# Side-chain swaps in a minibinder against a VapC toxin

A tryptophan near the N-terminus marked out the site studied on this bacterial VapC family toxin, part of a type II toxin-antitoxin system. It lay in a hydrophobic patch bordered by charged and polar side chains.

Target: MSLEFVLDASVTVAWLFQDETASSTDALLDELNQDGRAVVAMHWALEVSNTLLMAERRRRSSAAESAHFLGILGALPIETDQETASNAGTTALALARSHDLTLYDSAYLELAMRRNLPLATLDKDLRAAARKTGVQCLPAKL

Starting 66-residue minibinder: RRELRRLYRRQYAETLRLYRAVRDALDDDDDDDDDDDERARRRRFLAFLGRYLAMLQRAIRREERQ

The two are predicted to dock like this:
Amino acid sequence: MSLEFVLDASVTVAWLFQDETASSTDALLDELNQDGRAVVAMHWALEVSNTLLMAERRRRSSAAESAHFLGILGALPIETDQETASNAGTTALALARSHDLTLYDSAYLELAMRRNLPLATLDKDLRAAARKTGVQCLPAKL
Amino acid sequence: RRELRRLYRRQYAETLRLYRAVRDALDDDDDDDDDDDERARRRRFLAFLGRYLAMLQRAIRREERQ
Repeated sequence: MSLEFVLDASVTVAWLFQDETASSTDALLDELNQDGRAVVAMHWALEVSNTLLMAERRRRSSAAESAHFLGILGALPIETDQETASNAGTTALALARSHDLTLYDSAYLELAMRRNLPLATLDKDLRAAARKTGVQCLPAKL
Repeated sequence: RRELRRLYRRQYAETLRLYRAVRDALDDDDDDDDDDDERARRRRFLAFLGRYLAMLQRAIRREERQ
């Protein structure tokens, strides 16, 4: 029962910062801690790191905590897709236009479509676009 | 060496030390100046570390069954 899914930054940072969805997003972390695997867009690492940096600047976390979190993420079975940039000006741009998404969000949807994988995201606009294109969202319920 | 068991045990020990440090910081929250948001964030981090520890323990036990 190996789950494979596209993982966006919103689910990732929720593991550290968000209590309200903890039961559903922690279940996805449990999947990665067992037999699951995730695929991320090329900009995912920058998005996660930027969220950690902003939390440090607001004094909601420390640089040491950020380093430990990133270190553990690096040990999880998370693959970075290598085709995000080459699809940015074609399929991802078309999806962004059609669904009124940022290009950064549409890149995750493009990846989920290309890999035929469910999309793990907490972003409501991205979930709505995924639904319209036949991409399953995780968690199933927010 | 490159043995998976040795690697998992090393990571477990390292993560457990960090887990205990975060837990001890939460127990010292008797300091009246701690922000509720900061305490909630530390609890989330402790939960994250705990889940990773459980994963490492299962991986170690899996290797022992062989």

All structures and binding outcomes were computer predictions, and none was measured. Each mutant was made from, and compared with, the template, meaning the best design so far. Swaps always refer to the binder, whose second helix supplied most of the starting interface.

## D37Y, M55Q and R58N

In the second helix, D37 formed a salt bridge with target R60, M55 rested against target N33, and R58 grazed target N33 and Q34. The three swaps sharply reduced predicted affinity. No reliable pose emerged, and the loss could not be assigned to any one swap.

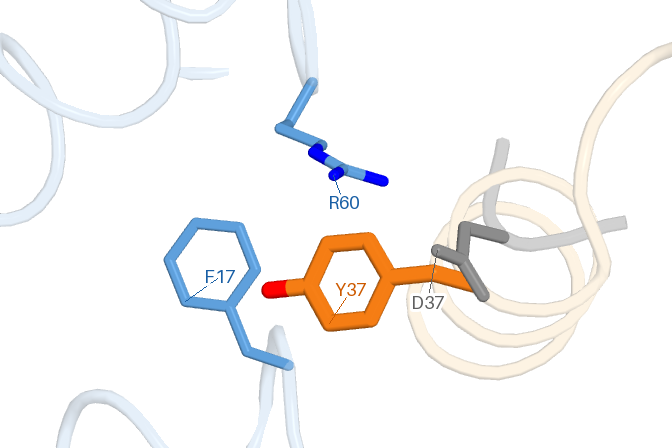
D37Y near target F17 and R60, with the old side chain gray, the new one orange and target residues blue. The close-ups each come from a single predicted structure, whose polar contacts are dashed; the text goes by what most predictions agree on, which may be fewer bonds.

## D37A, R44Q and Y52I

D37 paired with target R60, and Y52 lay against target I72 and A75. R44 hydrogen-bonded to the target backbone at A14, W15 and Q18 and bridged to target D19 and D26. With these swaps, predicted binding held steady, and the template was retained.

In a shifted pose, A37 lost contact, Q44 bonded to the backbone of target L16, and I52 touched target L29 and I72. Binder Y8 gained a bond to the backbone of target N33, which may have offset some losses.

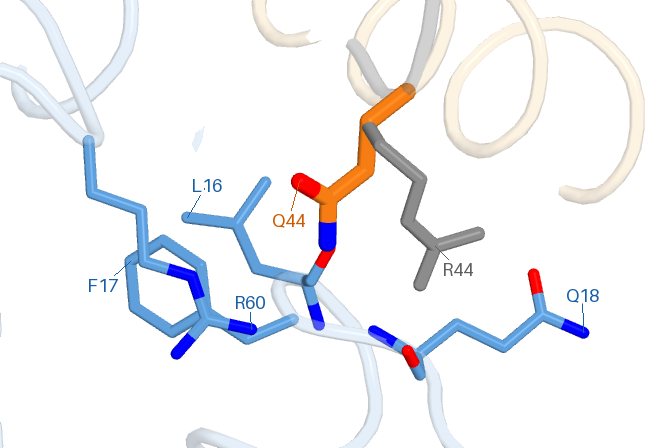
R44Q near target L16, F17, Q18 and R60, with the old binder laid onto the new pose.

## M55Q

M55 touched only target N33. Against the template, the mutant won on predicted affinity, and it became the new template.

Q55 hydrogen-bonded to target N33 and the backbone of target D26, while lying against target L29 and D30. An amide both donates and accepts hydrogen bonds, so it probably suited this polar rim better than methionine. The pose shifted, bringing binder Y8 onto target N33 and Q34 and breaking the bridge from binder D37 to target R60. The first mutant's loss thus appeared to involve its other swaps.

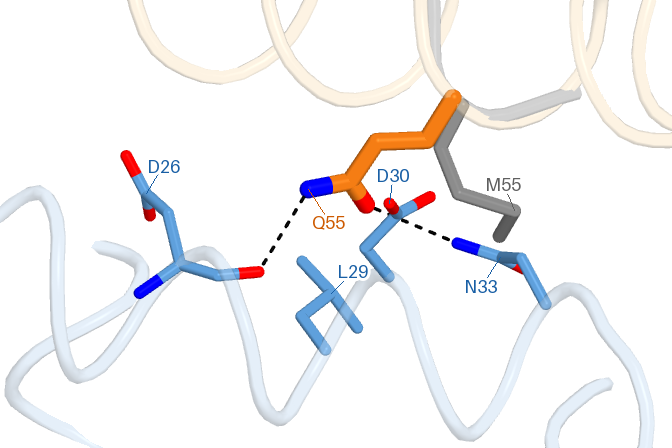
M55Q near target D26, L29, D30 and N33, with the old binder laid onto the new pose.

## Y52L

Y52 now spanned target N33 and I72. The swap was strongly unfavorable for predicted binding. L52 reached only target I72, suggesting that leucine covered too little surface in this pose, although isoleucine had been tolerated alongside other swaps in the starting design.

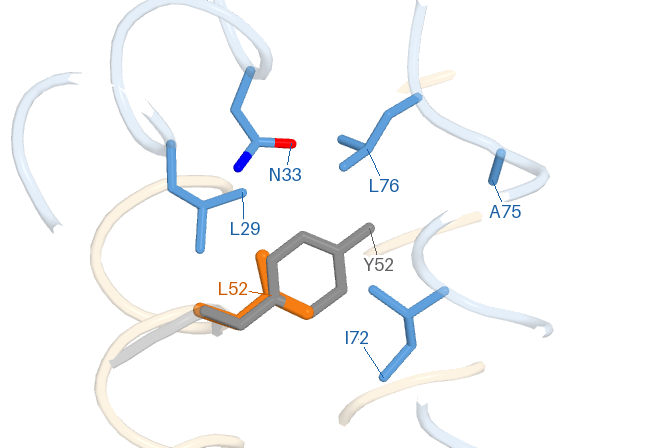
Y52L near target L29, N33, I72, A75 and L76.

## F45W, R58M and R62D

F45 sat among target L16, E65 and H68, R58 bridged to target D30, and R62 hydrogen-bonded to target Q34. Predicted binding after these swaps was much weaker, with no dependable pose. Crowding by tryptophan, the lost salt bridge and a new acid near an acidic rim were all plausible causes.

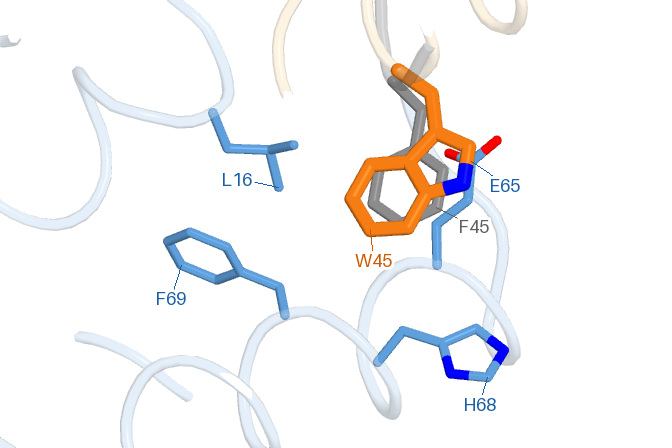
F45W near target L16, E65, H68 and F69.

## R41Y, F45L and Y52W

R41 lay along target R60 to S62 and bridged to target E65. F45 touched target L16, E65 and H68, and Y52 touched target N33 and I72. The mutant's predicted affinity was similar to that of the template, which was kept.

Y41 hydrogen-bonded to target E65 and reached target L16 and F17, L45 retained target L16 and E65, and W52 covered target I72 and A75. As the pose shifted, binder R44 gained bonds to the target backbone and binder Y8 lost its hold. Gains and losses apparently balanced.

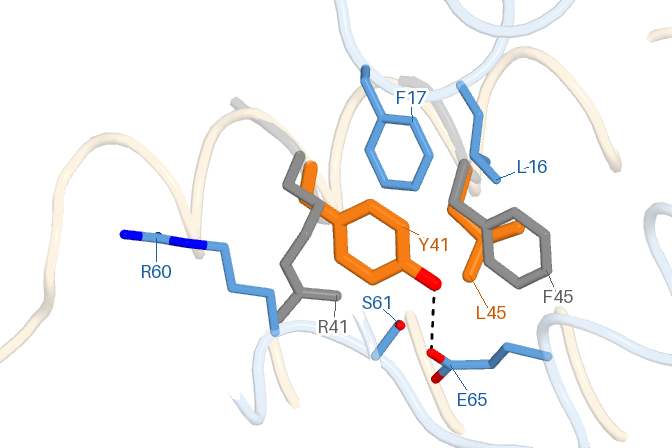
R41Y and F45L near target L16, F17, R60, S61 and E65, with the old binder laid onto the new pose.

## L18I, R23Q and Y52L

In the first helix, L18 touched target H68 and R23 had no stable partner, while Y52 in the second spanned target N33 and I72. The swaps reduced predicted affinity.

I18 kept its contact, Q23 made none, and L52 again reached only target I72. The drop was smaller than with Y52L alone, perhaps because binder Q11 newly engaged target A75.

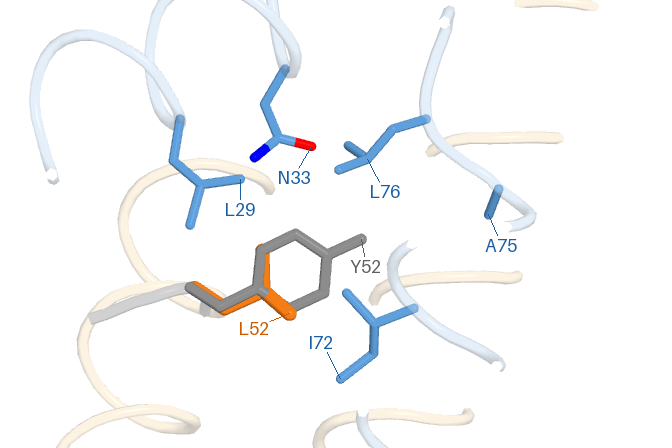
Y52L near target L29, N33, I72, A75 and L76.

## R41T, F45A and Y52L

R41 and F45 both met target E65, and Y52 met target N33 and I72. With all three replaced, predicted binding weakened greatly, and no credible pose was found. Each swap shortened an interface side chain, but Y52L alone had already caused a large loss, so the cost of the others remained unknown.

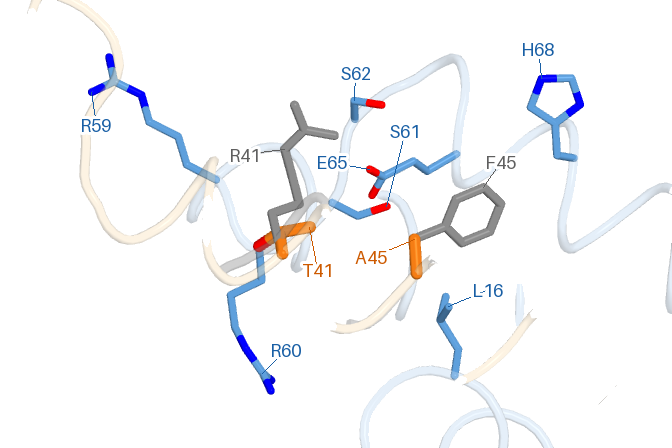
R41T and F45A near target L16, R59, R60, S61, S62, E65 and H68, with the mutant laid onto the earlier design's pose.

## Q55E

Q55 hydrogen-bonded to target N33 and the backbone of target D26. Against the template, the mutant lost heavily on predicted affinity and had no reliable pose. Glutamate resembles glutamine in shape, but it probably could not donate the bond to the backbone and was repelled by target D26 and D30.

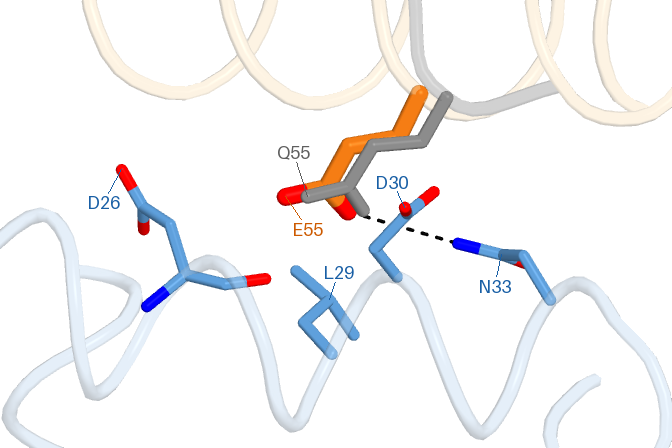
Q55E near target D26, L29, D30 and N33.

## R51E

R51 bridged to target D26 and bonded to the backbone of target W15. This swap was highly unfavorable in the prediction, leaving no trustworthy pose. Reversing the charge presumably turned attraction to target D26 into repulsion and removed a hydrogen-bond donor.

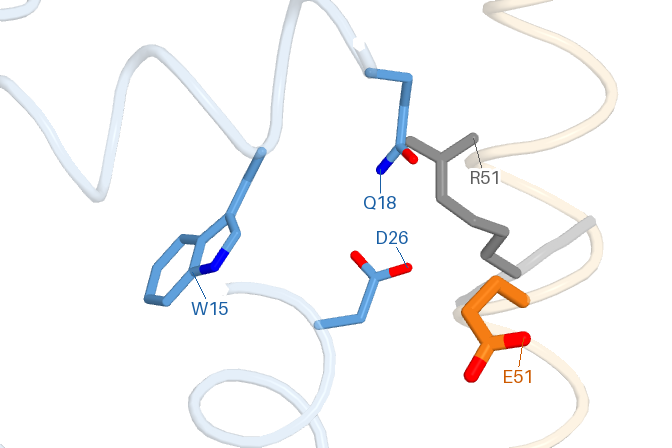
R51E near target W15, Q18 and D26.

## R20D, D37V and E38D

Neither R20 in the first helix nor D37 and E38 in the second had a stable target contact. Predicted binding after the swaps was stronger, and this mutant became the template.

V37 leaned against target R59 and D38 formed a salt bridge with it, while D20 stayed out of contact. Arginine offers both a greasy stem and a charged tip, so the neighboring swaps may have worked together, though neither was tested alone.

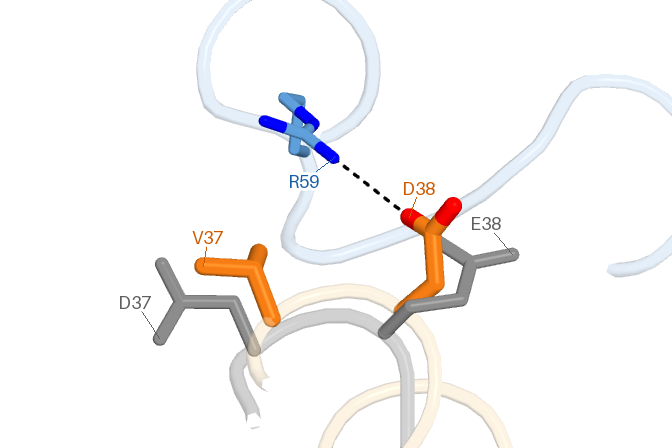
D37V and E38D near target R59.

## R17P, R44Q and R62K

R17 had no lasting contact. R44 touched target F17 and bonded to the backbone of target R60, close to that residue's like charge. R62 engaged target Q34 and D35. The mutant's predicted affinity was about the same, and the template stood.

P17 made no contact, Q44 preserved the arginine's contacts without its charge, and K62 kept the bridge to target D35. The largely conserved contacts probably explained the tie.

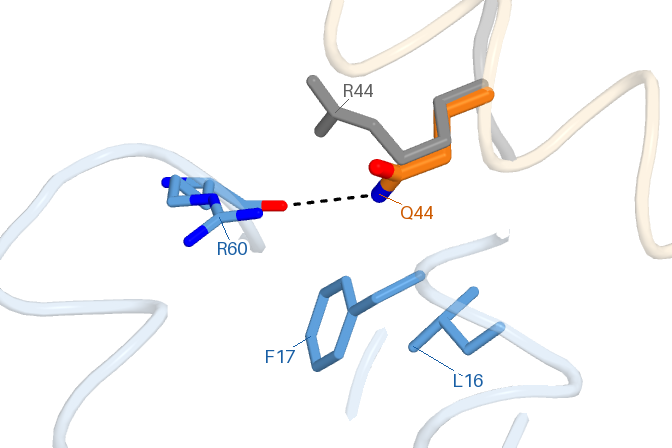
R44Q near target L16, F17 and R60.

## Y8R, L56F and A59Q

Y8, in the first helix, rested on target N33 and bonded to the backbone of target N33 and Q34. L56 and A59 only brushed target N33. The swaps lowered predicted affinity.

R8 kept the backbone bonds but lay against target A75, F56 remained peripheral, and Q59 touched target Q34. Binder Q11 and T15 gained bonds to target H68. The contacts did not clearly explain the loss.

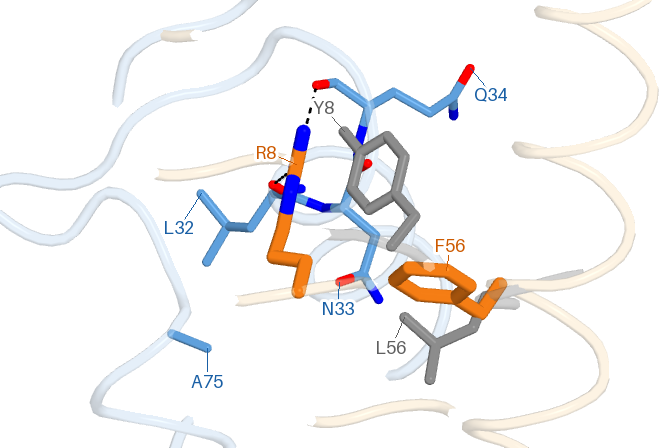
Y8R and L56F near target L32, N33, Q34 and A75, with the old binder laid onto the new pose.

## V37A, R41S and F48V

V37 touched target R59, R41 bridged to target E65, and F48 nestled among target W15, L16, F69 and I72. With these swaps, predicted binding weakened sharply, and no dependable pose remained. Shrinking all three likely stripped both polar and hydrophobic contacts, in unknown proportions.

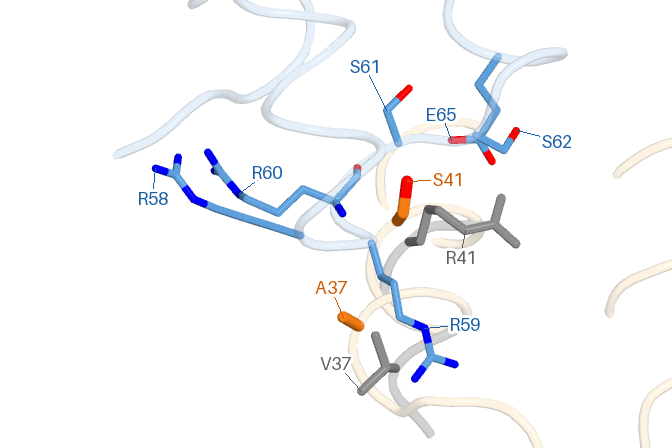
R41S and V37A near target R58, R59, R60, S61, S62 and E65, with the mutant laid onto the earlier design's pose.

## Y8H, Q11G and R58E

Y8 held target N33 and Q34, Q11 touched target A75, and R58 bridged to target D30. Against the template, the mutant lost on predicted affinity.

H8 retained only the bond to the backbone of target N33, while G11 and E58 lost contact. New contacts from binder Y52 to target L29 and N33 apparently did not compensate.

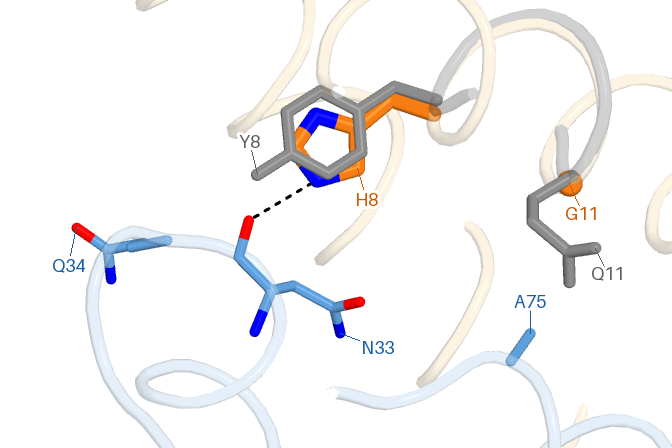
Y8H and Q11G near target N33, Q34 and A75.

## F48W

F48 occupied the hydrophobic patch of target W15, L16, F69 and I72. The swap was strongly unfavorable for modelled binding.

W48 kept those neighbors and bonded to the backbone of target W15. However, binder R51 lost its own bond to that backbone, and binder R44 left target F17. The larger ring may have displaced surrounding interactions.

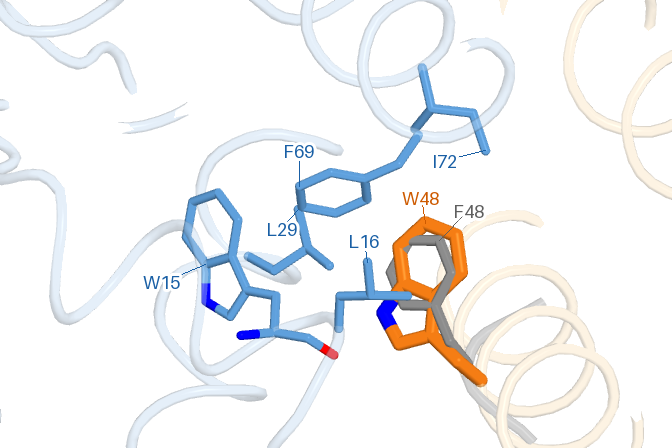
F48W near target W15, L16, L29, F69 and I72.

## What the target favored

The best design carried M55Q, R20D, D37V and E38D. It had a confidently modelled interface and was predicted to bind far better than the starting design.

Final sequence: RRELRRLYRRQYAETLRLYDAVRDALDDDDDDDDDDVDRARRRRFLAFLGRYLAQLQRAIRREERQ

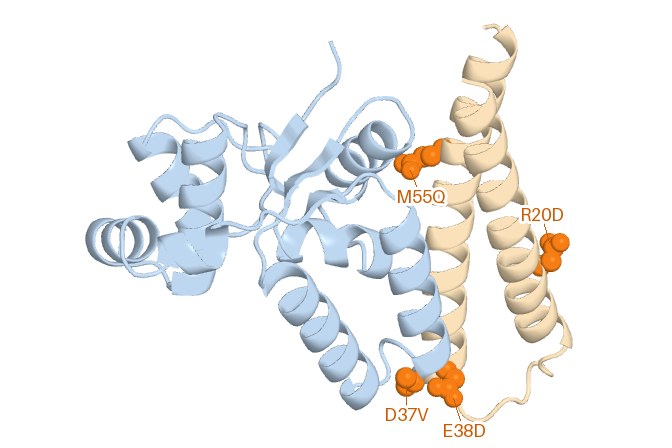
The final complex, with the target pale blue, the binder pale orange and side chains that differ from the start as orange spheres.

At the binder's hydrophobic center, the predictions favored phenylalanine at 48, against target W15, L16, F69 and I72, flanked by F45 and Y52. Along the rim formed by target D26, D30 and N33, they favored arginine at 51 and a neutral amide at 55. Binder R58 and R62 added salt bridges there, and Y8 bonded to the nearby backbone, though none of the three was tested alone.

At the other end, the preferred design met target R59 with V37 and D38, and target E65 with R41. Tyrosine at 41 and glutamine at 44 were tolerated in combined swaps. The predictions argued against acids at 51 or 55, tryptophan at 48, leucine at 52, and shrinking several interface side chains at once.